Interviewer: Which surface of the target does the binder cover?

Designer: Mostly one exposed strand near the start of the target's chain, plus one face of the helix that follows it. The target is a transposase putative helix-turn-helix domain-containing protein from Gammaproteobacteria, and the binder is a 91-residue minibinder. Structures and outcomes alike are computed, not measured: each effect comes from comparing the interface scores a structure prediction model gives. Whether any design really binds is unknown.

Interviewer: Here are the two chains we start from.
Target: MRLLKAYKFRLEPTEEQSQRLRQLCGCARFVWNYGLDETKRILESGGKLPSAFELNRMLTVWKNRPEHAFLQEAYTDNLQQKLKDLHGAWKRC
Starting binder: GGPFAIIVHAEVEDDDESDGFVIRSFTLIIYESGSADLVVVVETDLPTVDPDKVKKRAERILADPNSAKAFKKKLKKVGMPVIILGDVEVL

A model of the two together, with the target as the first chain:
């Protein structure tokens, strides 16, 4: 009987790679929290739960604000996936 | 990982059955600490598979320019075009 088996290997990033990974995760965390707060504000004002598509359009606005310039260090696809995850979490809640 | 881990996944086509297994997928998990793991899923009918053989096969696939192209494209998008495998945990 053929089965699937999984093996997890710890990677050995350089310090420079590790710093970049921390930055990528920090950007993802920021976008998640910002999206959560914006969603709460919309719902509290009587609005509808934003779709993943609407959240992604808002992300473009957030990234272009000068105080959020650090978000340019992250690939947009990663940030968009976090907002899709947030939308999914709201729908399951 | 938590809700802030970055996940990179791709199916892999592996035709090499010489060790009694074939690799089916790679999943990279990037943690907030700046550490990362690579999960390698294999298909086998053996009760156990030597993790060193899985590691070596994964390394050969990652080094081969004609293999795992989808996964490697995604690695570039997260800024990790080259990865080095370390200690293993059998899941």
What holds them together in the model?

Designer: Two binder strands flank the target's strand. From strand 3, binder A36, L38, V40, V42 and T44 pair backbone to backbone with target L11, F9, Y7, K5 and L3. From strand 4, binder G86, D87 and E89 pair with target R10 and K8. Greasy binder residues such as I6, I30 and V78 cover the target's helix at L21, L24 and C25. Charge pairs add to this: binder E32 with target R29, D37 with R10, and E89 with K8. That is the first baseline.

Interviewer: The first step makes one swap, Y31→P. What is at stake?

Designer: Y31, in the binder's strand 2, lightly touches target K8, R10 and C25. The swap comes out behind in the prediction, so the baseline stays. P31 keeps only a faint touch on C25, and losing the large aromatic ring probably costs reach.

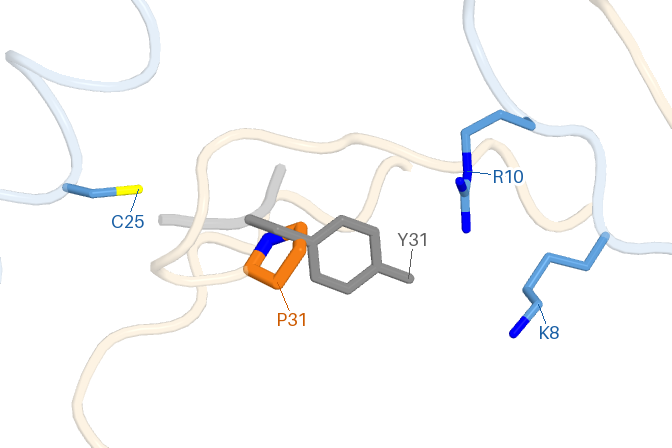
Binder Y31→P, with the old side chain in gray, the new one in orange and target K8, R10 and C25 in blue. In every panel, a dashed line is a polar contact in that particular model; the discussion ignores those that don't recur across predictions.

Interviewer: Next, four swaps together: I6→S, V42→Y, D45→L and V88→I.

Designer: In the baseline, binder I6 covers target L24 and C25, V42 pairs with and packs on K5, D45 lies against R2, and V88 sits on Y7 and F9. By the score the step is level with the baseline, and it isn't carried forward. S6 now hydrogen-bonds target N78, Y42 spreads over K5, A6 and Y7, L45 reaches M1 and R2, and I88 keeps its contacts. Gains and losses may cancel, but the group can't show which swap does what.

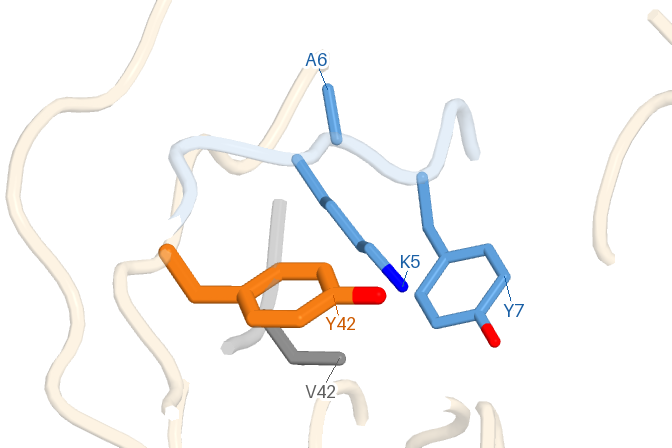
Binder V42→Y beside target K5, A6 and Y7.

Interviewer: Then E32→M, D37→S, L38→R and V40→A, again as a group?

Designer: Those four carry a lot: binder E32 pairs with target R29 and touches C25, D37 pairs with R10, L38 packs on L11, and V40 packs on F9. The predicted effect is strongly negative, and the baseline stands. The model no longer settles on a way to dock the binder, so there are no new contacts to read. Removing two charge partners and trimming greasy cover at once is a likely cause, with no single swap to blame.

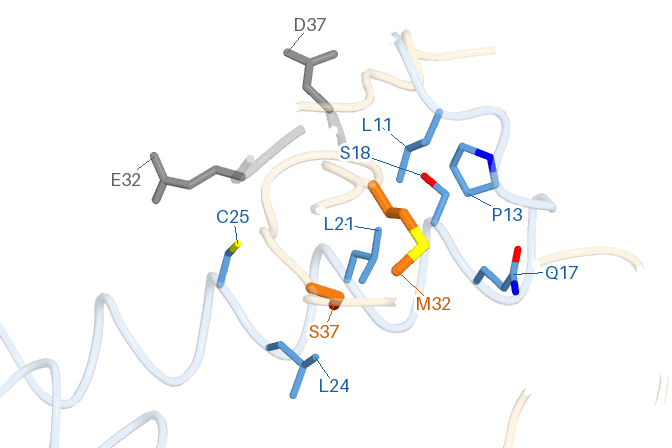
Binder E32→M and D37→S, laid onto the earlier design's pose, near target L11, P13, Q17, S18, L21, L24 and C25.

Interviewer: What about D45→R alone?

Designer: D45 sits in the loop after strand 3, against target R2. The swap is superior by the score, and R45 joins the baseline. The new side chain still rests on R2, but now puts like charge beside it. That should repel if anything, so the contacts don't explain the gain.

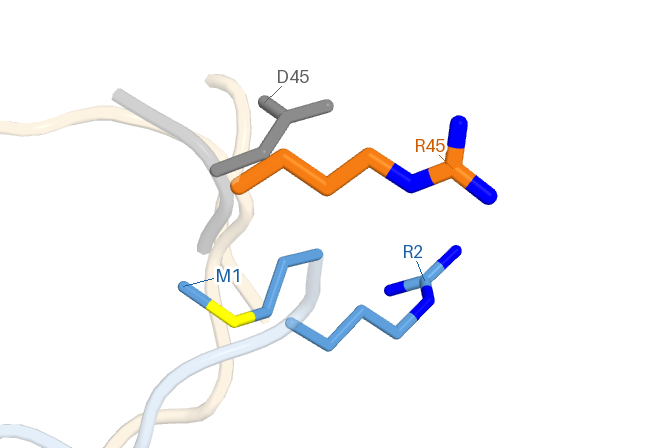
Binder D45→R beside target M1 and R2.

Interviewer: V42→T, with R45 in place?

Designer: Here binder V42 pairs with target K5 and packs on both K5 and Y7. With threonine, predicted binding is weaker, and the baseline keeps its valine. T42 holds the backbone pairing, adds a side-chain hydrogen bond to K5's backbone and stays on Y7, but stops packing on K5. A polar group probably suits this greasy spot less well than valine does.

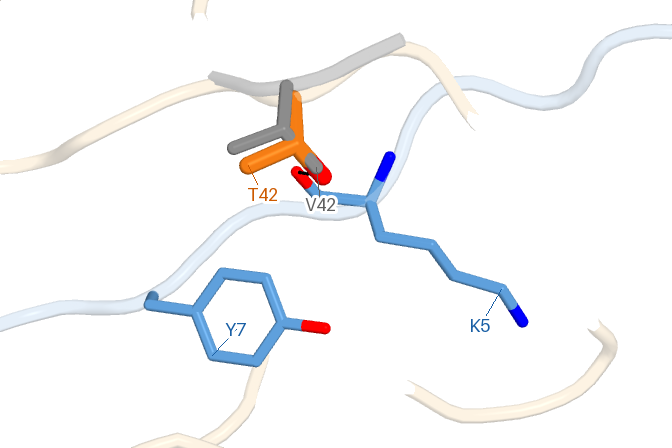
Binder V42→T beside target K5 and Y7.

Interviewer: E32→D keeps the charge. Does that matter?

Designer: E32, in the loop before strand 3, packs on target C25 and forms a salt bridge with R29. The shorter acid is predicted to bind worse, so E32 remains. D32 keeps the salt bridge but loses C25, most likely because it is too short to serve both.

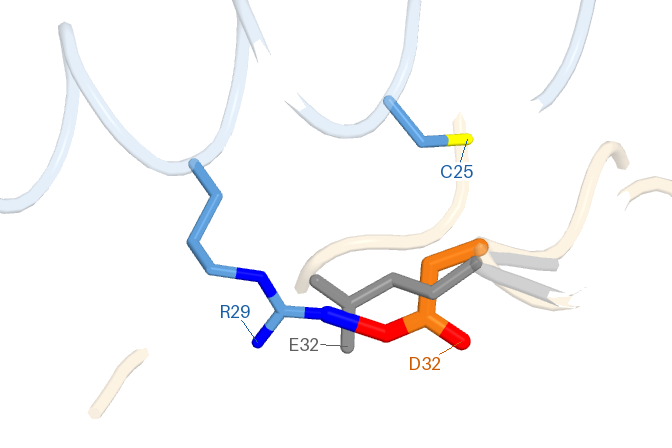
Binder E32→D beside target C25 and R29.

Interviewer: Now F4→L, E32→A, G34→A and K77→R.

Designer: Binder F4 packs on target R29, E32 does its double duty, G34's backbone hydrogen-bonds S18, and K77 forms a salt bridge with D77 while lying on Y75. The group is inferior by the score and is dropped. L4 only grazes K82, A32 hardly meets C25, A34 packs on L21 and R22 without the S18 bond, and R77 keeps Y75 but not D77. Lost charge pairs are a plausible part of the cost, though the swaps can't be separated.

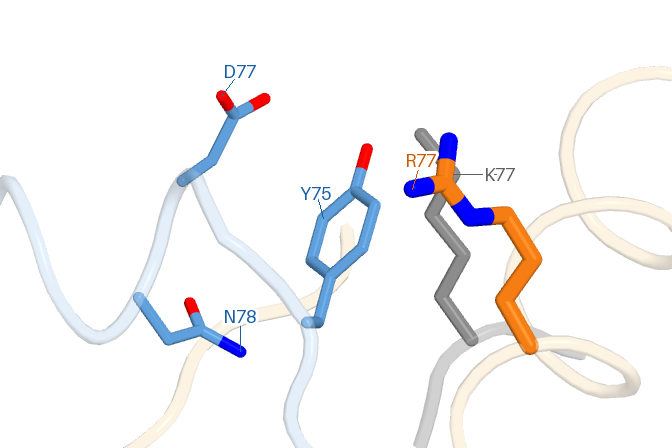
Binder K77→R beside target Y75, D77 and N78.

Interviewer: And a bulkier set: A36→Y, E43→M, P51→W and D87→T?

Designer: Binder A36 pairs with and packs on target L11, E43 lies on R2 and L4, P51 on Y7, and D87 pairs with R10 through its backbone. The step falls far behind in the prediction, leaving the baseline alone. Y36 actually gains P13 and L21, and the other three hold their contacts. Elsewhere, though, binder G34 loses S18, L85 loses L11 and V88 loses Y7. The added bulk may push neighbours out of place, but which swap does so is open.

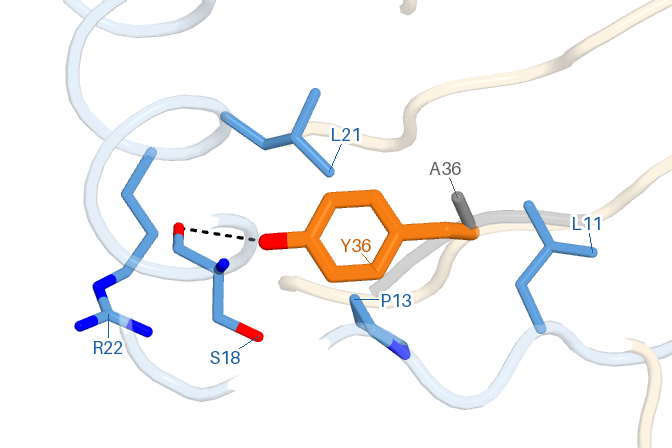
Binder A36→Y beside target L11, P13, S18, L21 and R22.

Interviewer: D37→T, by itself?

Designer: D37, in strand 3, packs on target K8 and R10 and forms a salt bridge with R10. Without it, the predicted effect is negative, and D37 stays. T37 touches K8 only. Threonine has no charge to offer R10, which is the likely reason.

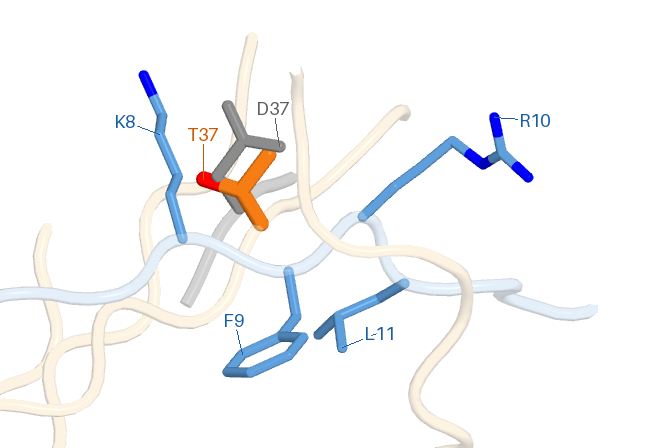
Binder D37→T beside target K8, F9, R10 and L11.

Interviewer: Next come L28→M, E43→G, L85→E and V90→I.

Designer: Binder L28 barely meets target L11, E43 packs on R2 and L4, L85 on F9 and L11, and V90 on Y7. Together they are predicted to bind worse, and none is kept. M28 does pack on L11, but G43 only skims its neighbours, E85 finds no steady contact, and I90 moves from Y7 to F9. A charged E85 is probably a poor match for greasy F9 and L11, though the group leaves its share unproven.

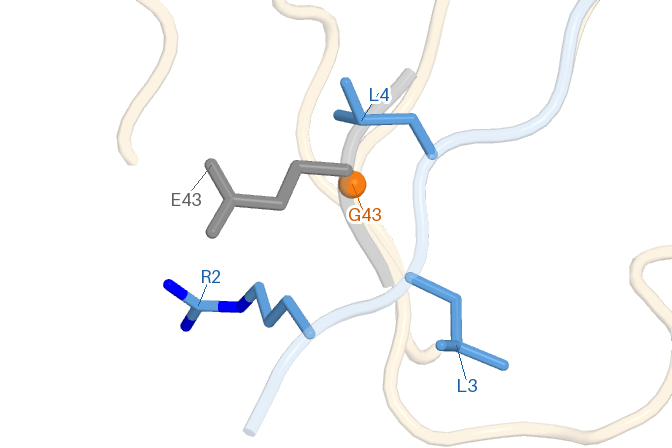
Binder E43→G beside target R2, L3 and L4.

Interviewer: E89→A removes another charge. What does E89 do?

Designer: In strand 4, it pairs with target K8 through the backbone, packs on it and adds a salt bridge. The alanine version comes out behind in the prediction, so the baseline is unchanged. A89 keeps the pairing and the packing, which points to the missing charge as the likely cost.

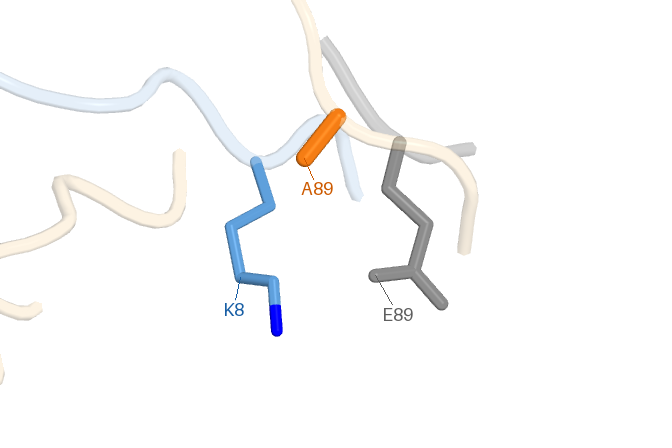
Binder E89→A beside target K8.

Interviewer: Then E32→D returns, with S33→D, I84→T and V88→L.

Designer: Besides E32's two contacts, binder S33 brushes target S18 and R22, I84 pairs with and packs on E12, and V88 covers Y7 and F9. Predicted binding is weaker, and the step is set aside. D32 again loses C25, while the other three keep their contacts. Elsewhere, binder E89 trades K8 for R10, and L91 loses its pairing with A6. E32→D is already inferior alone, so it may contribute here; the rest is unresolved.

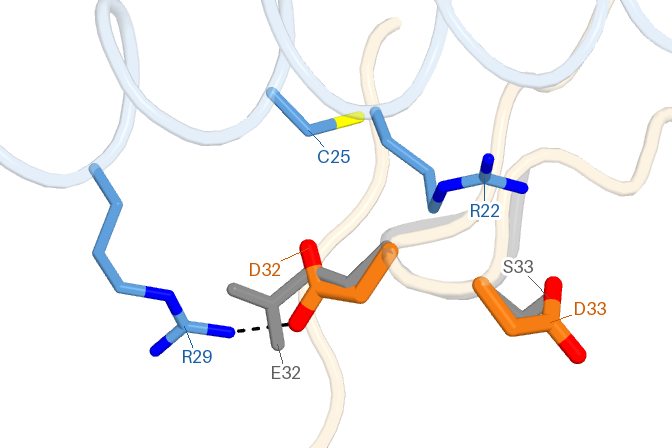
Binder E32→D and S33→D beside target R22, C25 and R29.

Interviewer: V39→P puts a proline in strand 3. What happens?

Designer: V39 packs on target K8, between residues that pair with the target's strand. By the score the swap is far inferior, and V39 remains. The model finds no settled docking at all. Proline's rigid ring is a poor fit for a strand, which probably upsets the pairing around it.

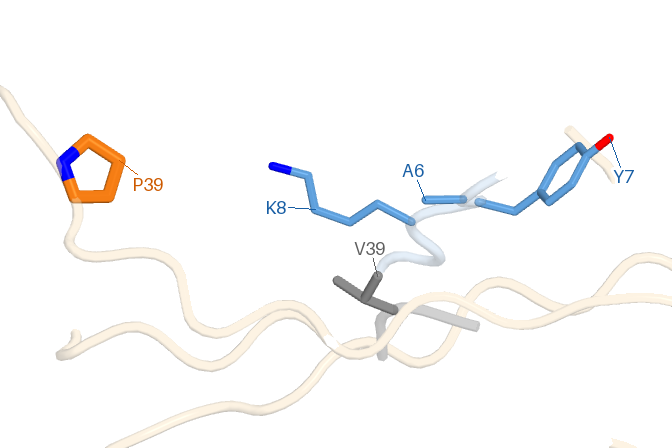
Binder V39→P, laid onto the earlier design's pose, near target A6, Y7 and K8.

Interviewer: Now E32→I, E43→Q, V78→I and P81→G.

Designer: Binder E32 and E43 have the contacts already described, V78 packs on target L24, and P81 just brushes Q17. The group is predicted to bind worse and goes no further. I32 keeps C25 but gives up the salt bridge with R29; Q43 and G81 touch what their predecessors did, and I78 adds a backbone bond to R20. The lost charge pair is a likely contributor, not a proven one.

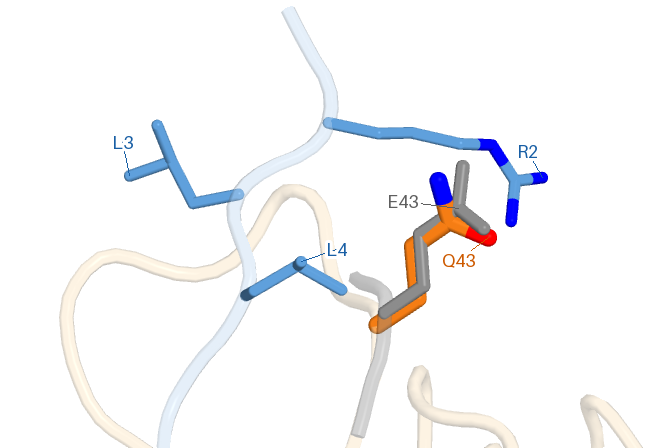
Binder E43→Q beside target R2, L3 and L4.

Interviewer: G2→P, S33→D, T44→S and V82→K?

Designer: Binder G2 touches nothing steadily, S33 brushes target S18 and R22, T44 pairs with L3 and packs on K5, and V82's backbone hydrogen-bonds Q17. This step comes out ahead in the prediction, and all four swaps enter the baseline. S44 keeps the L3 pairing but leaves K5, and the other three positions touch what they did before. Elsewhere, binder I6 gains N78 and V78 gains Y75. The contacts don't reveal which swap helps.

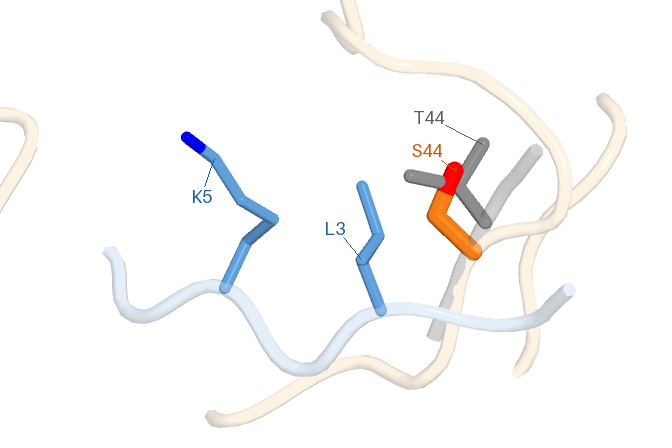
Binder T44→S beside target L3 and K5.

Interviewer: V88→I is back, this time alone.

Designer: V88, in strand 4, packs on target Y7 and F9. The predicted effect is strongly negative, so valine stays. I88 still packs on both, yet binder V90 loses Y7 and L91 loses its pairing with A6. The slightly larger side chain may disturb its strand. The same swap sat in a group that scored level, so its cost may depend on its surroundings.

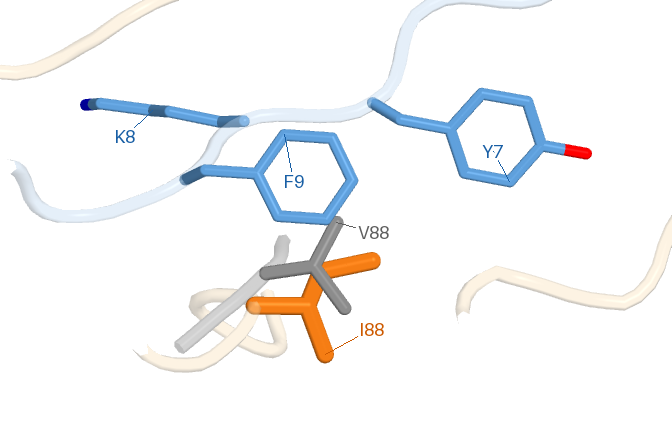
Binder V88→I beside target Y7, K8 and F9.

Interviewer: And V8→A, E17→L, S44→T and V49→E?

Designer: Binder V8 barely meets target N78, E17 forms a salt bridge with R2, S44 pairs with L3, and V49's backbone bonds to Y7. Predicted binding is much weaker, and the baseline holds. A8 and L17 touch nothing steadily, while T44 and E49 keep their backbone bonds. Losing the charge pair with R2 is a reasonable suspect, but the group hides each share.

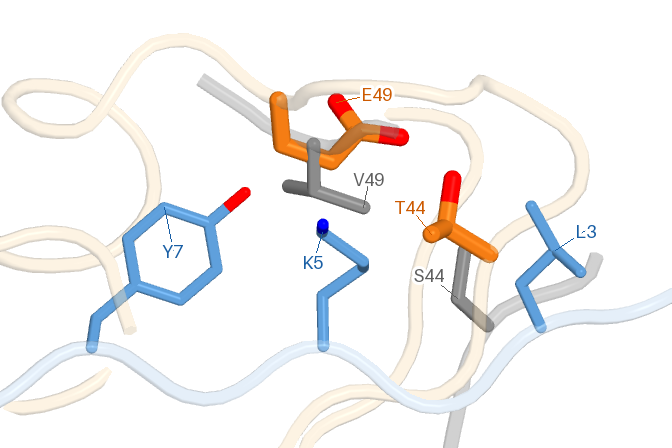
Binder S44→T and V49→E beside target L3, K5 and Y7.

Interviewer: So which design is the overall best?

Designer: The baseline as it now stands, with D45→R, G2→P, S33→D, T44→S and V82→K. It is predicted to bind far better than the starting design.
Final binder: GPPFAIIVHAEVEDDDESDGFVIRSFTLIIYEDGSADLVVVVESRLPTVDPDKVKKRAERILADPNSAKAFKKKLKKVGMPKIILGDVEVL

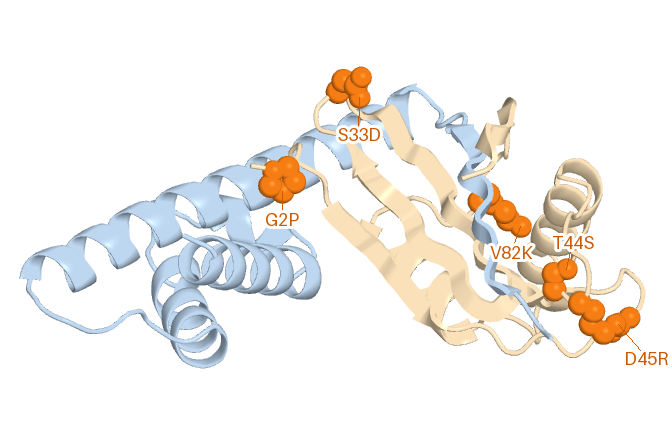
The whole final complex, with the target in pale blue, the binder in pale orange and the side chains that differ from the start as orange spheres.

Interviewer: What does this target want from a binder?

Designer: The predictions favor two strands framing the target's L3 to L11, with their backbone pairing undisturbed. Acids belong opposite its basic residues: D37 for R10, E89 for K8, and at position 32 a glutamate, long enough to reach both R29 and C25. Each of these loses ground when swapped alone. Valine is favored at 42 and 88, over Y7 and its neighbours; threonine at 42 and isoleucine at 88 each score worse alone, although tyrosine at 42 sits in a level group. Greasy cover from I6, I30, V78 and M80 suits the helix around L21 and L24, though no swap tests it alone.

Arginine at 45 is favored over aspartate, for reasons the contacts don't show. Serine at 44 arrives with a gain and leaves with a loss, both times in company, so its own worth is uncertain. What to avoid is proline within strands 2 and 3, and the loss of an acid that already has a basic partner.